Q: A tryptophan sits on a helix of 3-dehydroquinate dehydratase, beside one of the enzyme's strands, and a 93-residue minibinder is modelled against that patch.

The target sequence is: MTKTVYVLNGPNLNLLGTREPQVYGSQTLADVEQLCTAACARHGLALVFRQSNHEGALVDWIHEASRLHAAGQLAGVVLNAAAYTHTSVALLDAVKGTGVPVVELHISNVHARESFRHHSYLAGAARAVMCGFGVQGYALAIDGLAQW

The starting binder is: GKLKIKITIKYKDKDGKEKEEEFDFEEEMEDDDLEAIVKIAKKYAEKAKKAKALSKLGIEAEISVTARYEDPKDGSVTVYRMVKISKKKDDDG

This is the structural model for those sequences.
């Protein structure tokens, strides 16, 4: 039975590679998808790779992942909630309420940026937090959760 | 919205030559429900596999499935991806 990794990407990550390359680098979300594909293949995992600018879509996808989790079919979730990390009680409640195992991911080291990025609503509910490894953080997060 | 499915089958033929076959399918969907996406993707993967008859010939193949859906109402994107190594066919029908 093949387990699934969800990689969920929040608002504006569809612009990755063209915005603030000094912060996020020049690799695109398509490049991230390829990194995740390779990481999942190393572990025999299926990949669900999603992006939305909409908070409710991310909430619904956590609920969907929770159904796979209850069925023993989820390896875990890599969640780069982008700005919603710092604002979303809704995402916090979705992660806490479902018990879905989440790696909270950031491409940059958010603690070296503006003070409003230092607080995460998700960190207390996430199983792990990873930041500052660039886009390779996605692959590292998958390697890590594959051990769960 | 449209679910776009790409099936890639990589194998070596009986002469040892590398072969890569690609199949593209589309199907209309109402939403991004994962169970539905996976079911449809697997349906087309089986269809492509049977069209090449690789299992009957005992040829090992790498089968890649990629399903992509963009929700027309809000632009949210889903990609489902799985890679499977297929060996001798067990359900030849």
């Amino acid at each position: 039975m093949t387990k699934t990794v969800y990689v969920l990407n929040g608002p504006n990550l569809n612009l990755l590679g063209t915005r603030e390359p000094q912060v996020y680098g020049s690799q695109t979300l398509a490049d991230v998808e390829q990194l995740c594909t390779a990481a999942c293949a190393r572990h025999g995992l299926a990949l669900v790779f999603r992006q939305s600018n909409h908070e409710g879509a991310l909430v619904d996808w956590i609920h969907e992942a929770s159904r796979l989790h209850a069925a023993g079919q989820l390896a875990g979730v890599v969640l780069n909630a982008a700005a919603y990390t710092h604002t979303s009680v809704a995402l916090l409640d979705a992660v806490k309420g479902t018990g879905v195992p989440v790696v909270e991911l950031h491409i940059s080291n958010v603690h070296a940026r503006e003070s409003f990025r230092h607080h995460s609503y998700l960190a207390g509910a996430a199983r792990a937090v990873m930041c500052g490894f660039g886009v390779q953080g996605y692959a590292l997060a998958i390697d890590g959760l594959a051990q769960w | 919205g449209k679910l776009k499915i790409k099936i890639t089958i990589k194998y070596k033929d009986k002469d040892g030559k590398e072969k890569e076959e690609e199949f593209d399918f589309e199907e209309e969907m109402e939403d991004d429900d994962l169970e539905a996406i996976v079911k449809i993707a697997k349906k087309y993967a089986e269809k492509a596999k049977k069209a090449k008859a690789l299992s009957k010939l005992g040829i090992e193949a790498e089968i890649s499935v990629t399903a992509r859906y963009e929700d027309p109402k809000d632009g949210s994107v889903t990609v489902y991806r799985m890679v499977k190594i297929s060996k001798k066919k067990d359900d030849d029908g």

How do they meet?

A: Every structure and binding effect here is inferred by computation, and none is measured. The binder's fourth strand pairs, backbone to backbone, with target Leu47, Phe49 and Gln51. Nearby binder loops and the first helix reach target His54, Trp61 and Glu64. All mutations are in the binder, and each variant is built on and compared with the reference, the best design so far.

Q: Take histidine in place of Ser76 and tyrosine in place of Thr78, on the fourth strand. The serine touches target Ser52 and Trp61, and the threonine hydrogen-bonds to target Arg50. Should this variant be considered a downgrade?

A: Yes, a large predicted downgrade. His76 keeps the serine's contacts, but Tyr78 lies against target Arg50 and Trp61 without the hydrogen bond, and binder Asp32 loses its bonds to both. The rings may crowd this corner.

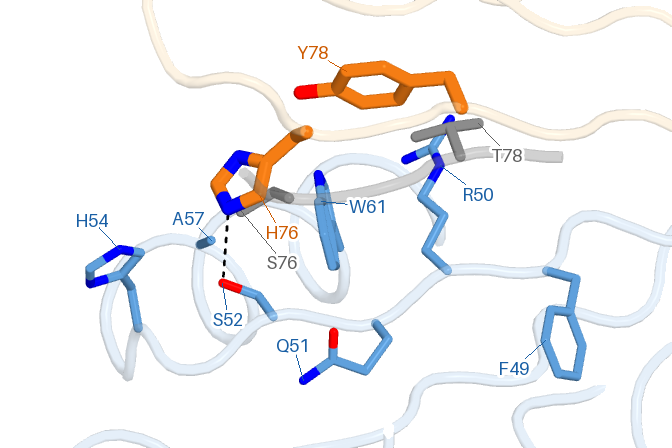
Histidine in place of Ser76 and tyrosine in place of Thr78 near target Arg50, Ser52 and Trp61, with old side chains gray, new ones orange and target residues blue. Throughout, dashed lines are the polar contacts of just the one model drawn; the discussion ignores those that don't recur across predictions.

Q: Further along, binder Arg81 rests against target Thr37, and Met82 against target Ala46. Does serine in place of each hurt binding?

A: No, predicted binding is essentially unchanged, and the reference stays. Ser81 hydrogen-bonds to target Thr37 and keeps the backbone pairing, while Ser82 only grazes target Ala46. Long side chains seem dispensable here, though a new salt bridge from binder Asp32 to target Arg50 may compensate.

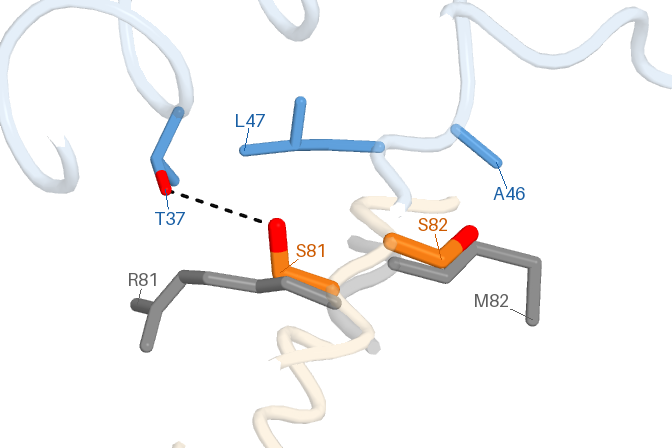
Serine in place of Arg81 and Met82, near target Thr37, Ala46 and Leu47.

Q: Is asparagine in place of Met82, beside target Ala46, an improvement when joined by isoleucine in place of Ser86, which has no lasting target contact?

A: Yes, a predicted improvement, and this becomes the reference. Asn82 still meets target Ala46 and Ile86 makes no lasting contact, so the contacts do not explain the gain.

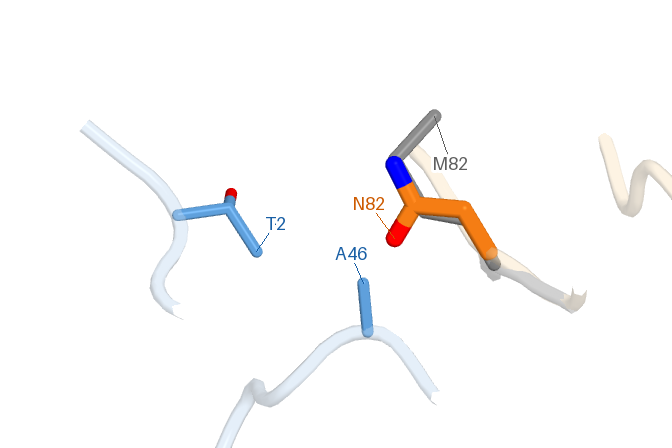
Asparagine in place of Met82, near target Thr2 and Ala46.

Q: On the binder's first helix, Leu34 nestles among target Tyr6, Val48, Glu64 and Leu68. On its third strand, Arg68 forms a salt bridge with target Glu33. Is affinity lost with phenylalanine in place of Leu34, tyrosine in place of Arg68 and glutamine in place of Asn82?

A: Yes, predicted affinity falls. Phe34 misses target Tyr6 and the salt bridge disappears, which probably outweighs a new hydrogen bond from Gln82 to target Thr2.

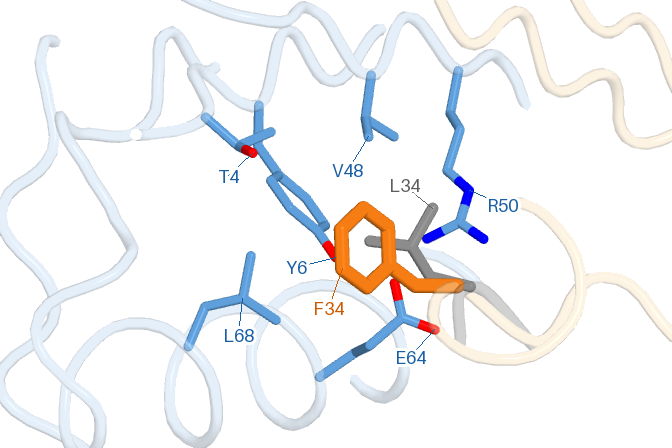
Phenylalanine in place of Leu34, near target Tyr6, Val48, Glu64 and Leu68.

Q: How would binding shift with methionine in place of Arg68, glutamate in place of the loop residue Asp74 and tyrosine in place of Arg81? The originals touch target Glu33, His54 and Thr37, respectively.

A: It is predicted to weaken greatly. No reliable placement of the binder emerges, so there are no contacts to explain the loss.

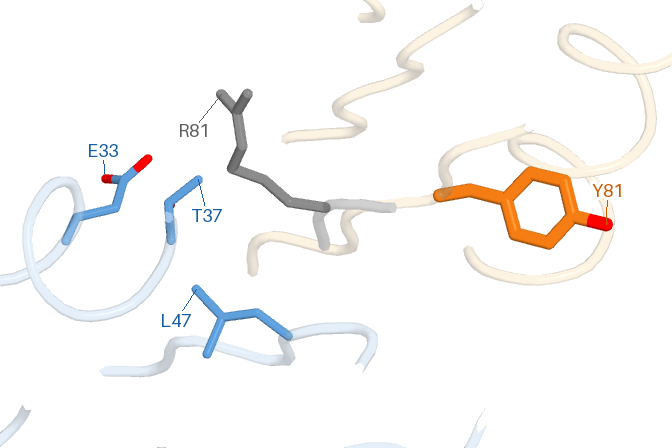
Tyrosine in place of Arg81, laid onto the earlier design's pose near target Glu33, Thr37 and Leu47.

Q: Binder Val77 pairs with the backbone of target Gln51, and Thr78 bonds to target Arg50. Is the interaction likely to be reinforced by arginine in place of Val77 and asparagine in place of Thr78?

A: No, it is predicted to be badly undermined. Both positions keep their contacts, while binder Leu34 loses its backbone bond to target Glu64. A positive charge near target Arg50 might be unwelcome, but the contacts explain little.

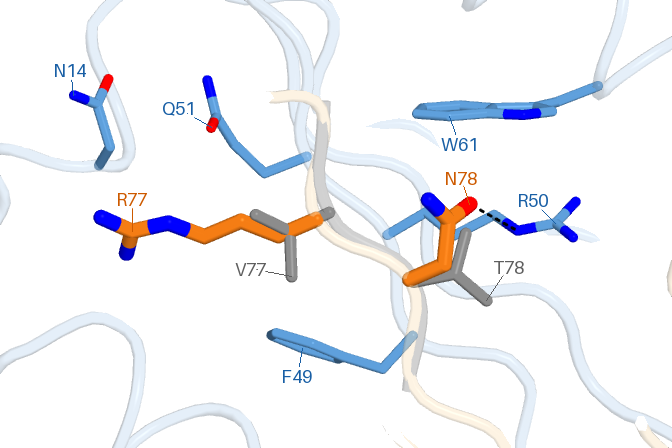
Arginine in place of Val77 and asparagine in place of Thr78, near target Arg50 and Gln51.

Q: Binder Asp33 sits near the like charge of target Glu64, Ser76 bonds to target Ser52, and Tyr80 skims the target strand. Is serine in place of Asp33, with glycine in place of Ser76 and methionine in place of Tyr80, a downgrade?

A: Yes, a severe predicted downgrade, with no dependable bound arrangement. Glycine removes a hydroxyl and may loosen the strand, possibly outweighing any relief from charge repulsion.

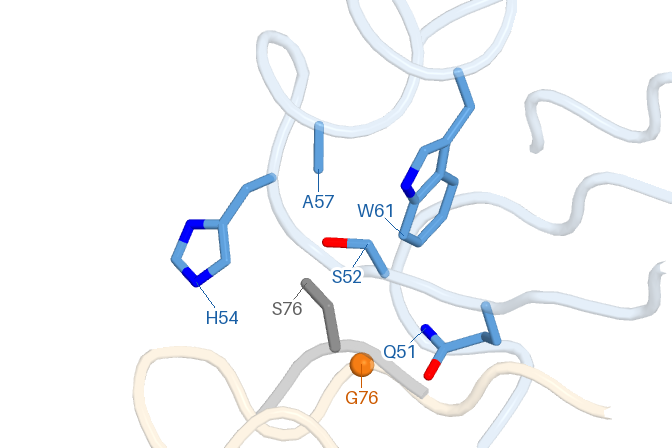
Glycine in place of Ser76, near target Ser52, His54 and Trp61.

Q: Do aspartate in place of Thr78 and glycine in place of Asn82 hurt binding? The originals lie against target Arg50 and Ala46.

A: Yes, predicted binding suffers greatly, and the binder's position becomes uncertain. Aspartate could in principle attract the arginine, but both it and glycine are poor strand formers, which may matter more.

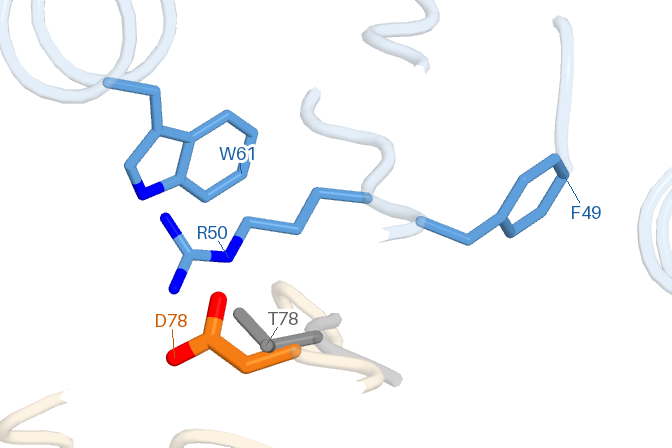
Aspartate in place of Thr78, near target Phe49, Arg50 and Trp61.

Q: Consider arginine in place of Leu34, tyrosine in place of Asp74 and serine in place of Val79. The originals touch the target's Val48 patch, His54 and Glu33, respectively. Is this an improvement?

A: No, it is a long step backward in the predictions. Arg34 loses target Tyr6 and Val48, and Tyr74 holds target His54 only through a backbone bond, though Ser79 hydrogen-bonds to target Glu33. Lost hydrophobic packing plausibly contributes.

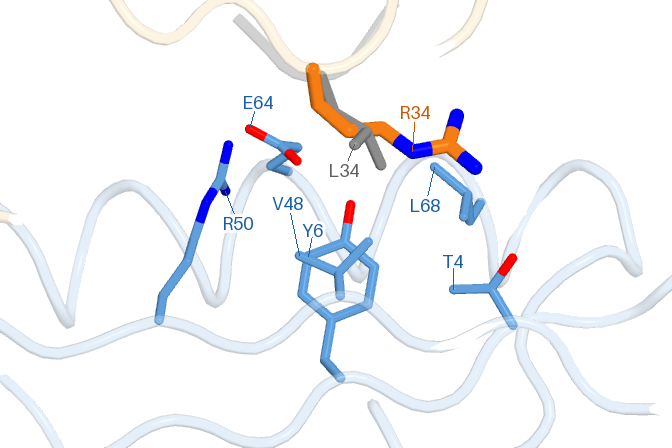
Arginine in place of Leu34, near target Tyr6, Val48, Glu64 and Leu68.

Q: Asp32, in a binder loop, hydrogen-bonds to target Arg50 and Trp61, and Val79 leans on target Glu33. Does a variant with asparagine in place of Asp32 and glycine in place of Val79 lose affinity?

A: Yes, computed affinity drops sharply. Both positions keep their backbone bonds but let go of target Trp61 and Glu33, and binder Leu34 slips off target Tyr6. Backbone pairing apparently needs side-chain support.

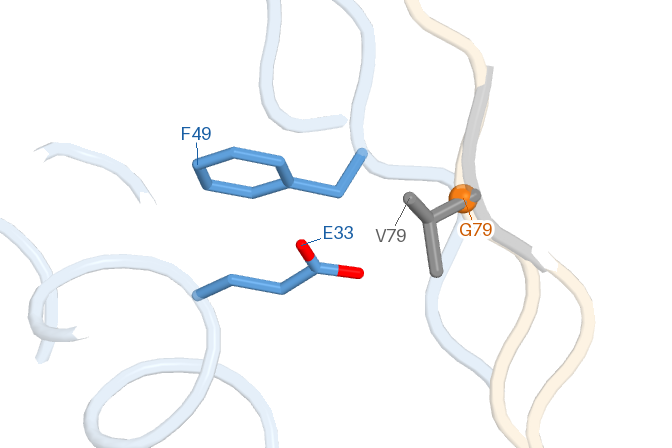
Glycine in place of Val79, near target Glu33 and Phe49.

Q: How would binding shift with serine in place of both Asp32 and Asp74, plus tyrosine in place of Arg81? Their present partners include target Trp61, His54 and Thr37.

A: It is expected to weaken greatly. The binder moves, leaving Ser32, Ser74 and Tyr81 merely brushing target Arg50, Trp61 and Ala46. Hydrogen bonds vanish at both ends of the paired strand, which probably loosens it.

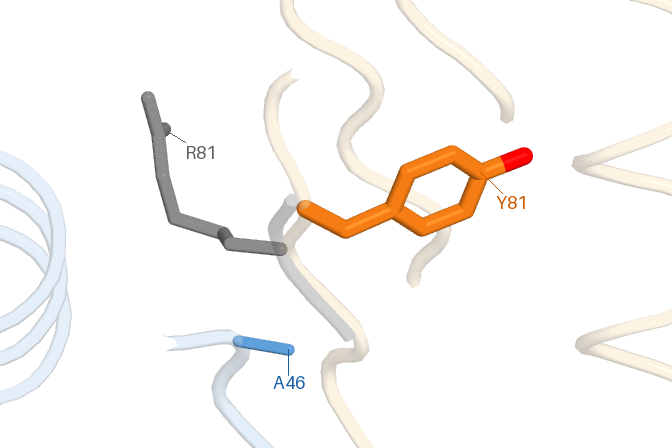
Tyrosine in place of Arg81 near target Ala46, with the old binder laid onto the new pose.

Q: Is the interaction likely to be reinforced by proline in place of Leu34, leucine in place of Asp74 and serine in place of Arg81? The originals make backbone bonds to target Glu64, His54 and Leu47.

A: No, it is heavily undermined in the predictions, which give no trustworthy complex. Ser81 is tolerated in an earlier variant, so suspicion falls on the other mutations. Proline, notably, cannot donate a backbone hydrogen bond.

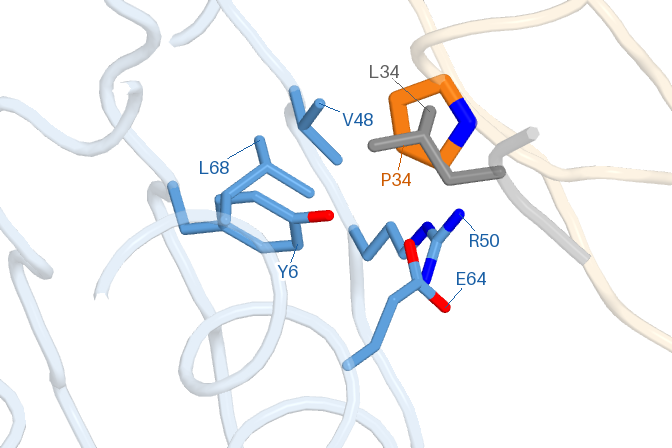
Proline in place of Leu34, near target Tyr6, Val48 and Glu64.

Q: At those same contacts, should serine in place of Leu34, glutamate in place of Asp74 and lysine in place of Arg81 count as a downgrade?

A: Yes, a large computed downgrade. Lys81 preserves the arginine's contacts, but Glu74 keeps only the backbone bond to target His54. Ser34 trades its hydrophobic contacts for hydrogen bonds to target Arg50 and Glu64, probably a poor exchange.

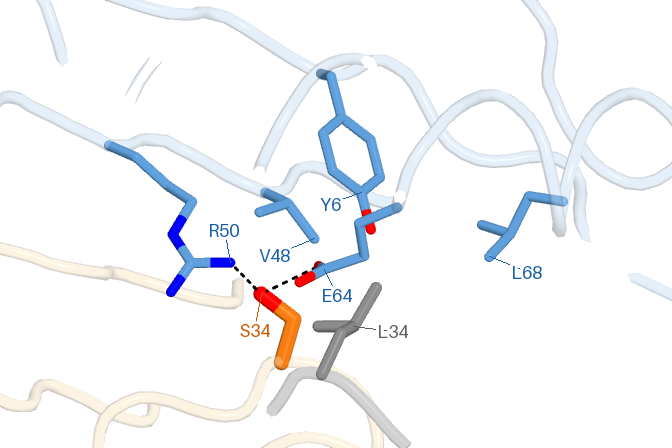
Serine in place of Leu34, near target Val48, Arg50 and Glu64.

Q: Do glutamate in place of Asp32 and asparagine in place of Asp74 hurt binding? These aspartates engage target Trp61 and His54, respectively.

A: Yes, they hurt predicted binding. Asn74 keeps its contacts. Glu32 forms a salt bridge with target Arg50, but leaves target Trp61 and approaches the negative target Glu64. The longer side chain may unsettle binder Leu34, which also sheds contacts.

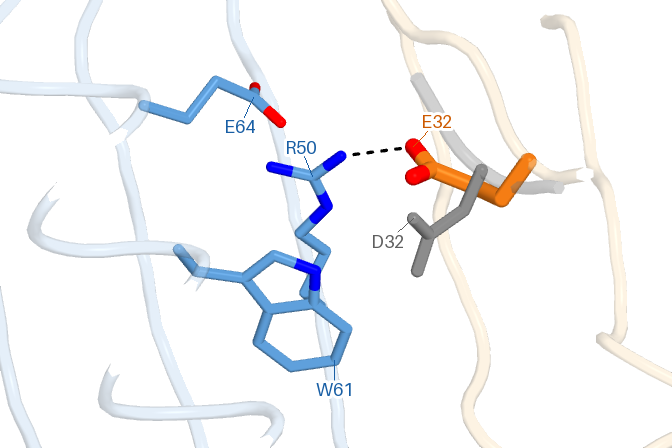
Glutamate in place of Asp32, near target Arg50, Trp61 and Glu64.

Q: Is tryptophan in place of Asp32, with leucine in place of Val77, an improvement? The aspartate bonds to target Arg50 and Trp61, the valine to target Gln51.

A: No, it is a predicted step backward. Leu77 maintains the backbone pairing, but Trp32 rests on target Arg50 without hydrogen bonds, and binder Leu34 loses target Leu68. A disturbed loop is a plausible cause.

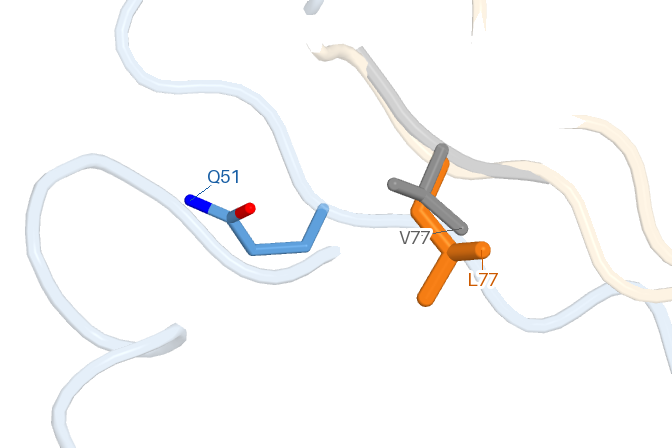
Leucine in place of Val77, near target Gln51.

Q: Is affinity lost with aspartate in place of Thr66, glutamine in place of Val77 and isoleucine in place of Val83? Of these strand residues, only Val77 has a steady partner, target Gln51.

A: No, predicted affinity rises, and this becomes the reference. Gln77 keeps the pairing, Ile83 grazes target Thr37 and Ala41, and binder Tyr80 and Arg81 settle against target Ala46 and Leu47. Closer strand packing may outweigh placing Asp66 near the like-charged target Glu33, but no single mutation can be credited.

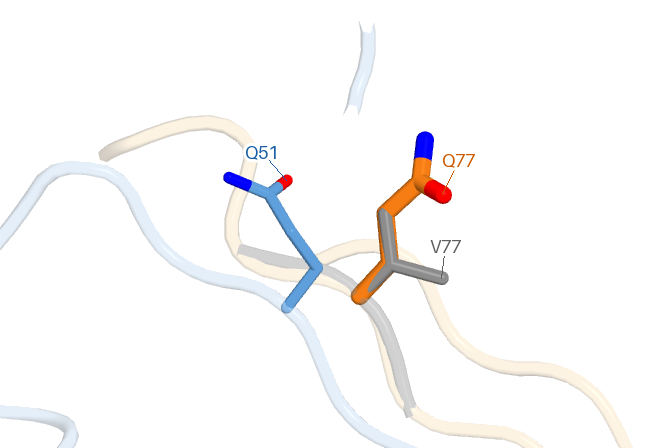
Glutamine in place of Val77, near target Gln51.

Q: How would binding shift with lysine in place of both Arg68 and Gln77, and serine in place of Asn82? They currently meet target Glu33, Gln51 and Ala46.

A: It is predicted to weaken substantially. Lys77 stays paired, but Lys68 scarcely reaches target Glu33, and binder Ser82 and Tyr80 have little hold on target Ala46. Positive charge alone seems insufficient to preserve the salt bridge.

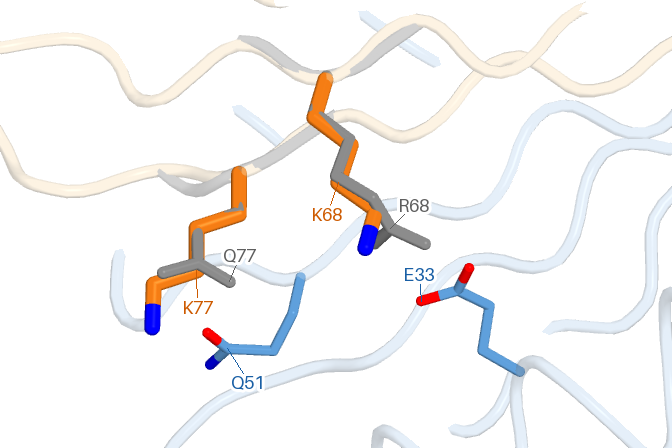
Lysine in place of Gln77 and Arg68, near target Gln51 and Glu33.

Q: Is the interaction likely to be reinforced by proline in place of Gln77, glycine in place of Val79 and histidine in place of Arg81? These pair with the backbone of target Gln51, Phe49 and Leu47.

A: No, it is predicted to be severely undermined, with no credible docking. Proline lacks the amide hydrogen used in pairing and glycine adds flexibility, so the strand may no longer hold its shape.

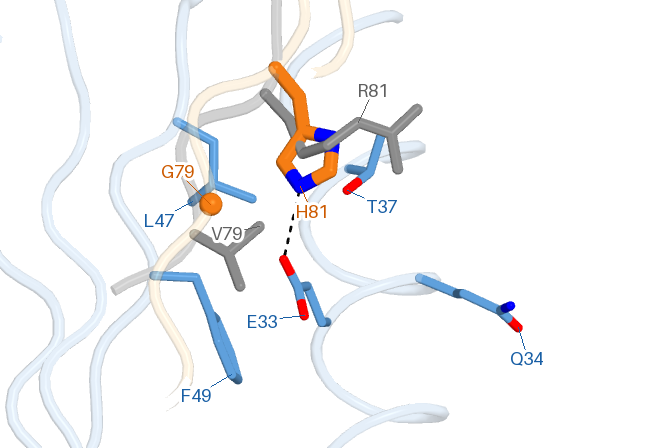
Histidine in place of Arg81 and glycine in place of Val79, near target Glu33, Thr37, Leu47 and Phe49.

Q: Which design comes out best overall?

A: The one carrying Asp66, Gln77, Asn82, Ile83 and Ile86. It is predicted to bind better than the start, and its interface is modelled with confidence.

Its sequence is: GKLKIKITIKYKDKDGKEKEEEFDFEEEMEDDDLEAIVKIAKKYAEKAKKAKALSKLGIEAEISVDARYEDPKDGSQTVYRNIKIIKKKDDDG

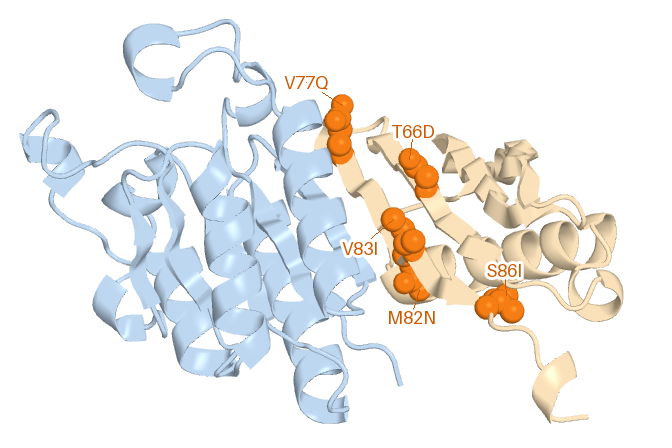
The whole final complex, with the target pale blue, the binder pale orange and side chains that differ from the start as orange spheres.

Q: What does this target want from a binder?

A: The predictions favor an intact strand, with binder positions 77, 79 and 81 pairing with target Gln51, Phe49 and Leu47. Along it, they favor small hydroxyl side chains at 76 and 78, facing target Ser52 and Arg50, and valine at 79. Around it, they favor leucine at 34 for the target's hydrophobic patch, aspartate at 32 for target Arg50 and Trp61, aspartate at 74 for target His54, and arginine at 68 for target Glu33. Binder positions 77, 81 and 82 allow some variety.

They disfavor glycine or proline in the strand, rings at 76 and 78, positive charge at 77, and polar replacements for binder Leu34. Because the mutations come in groups, each of these preferences remains an inference.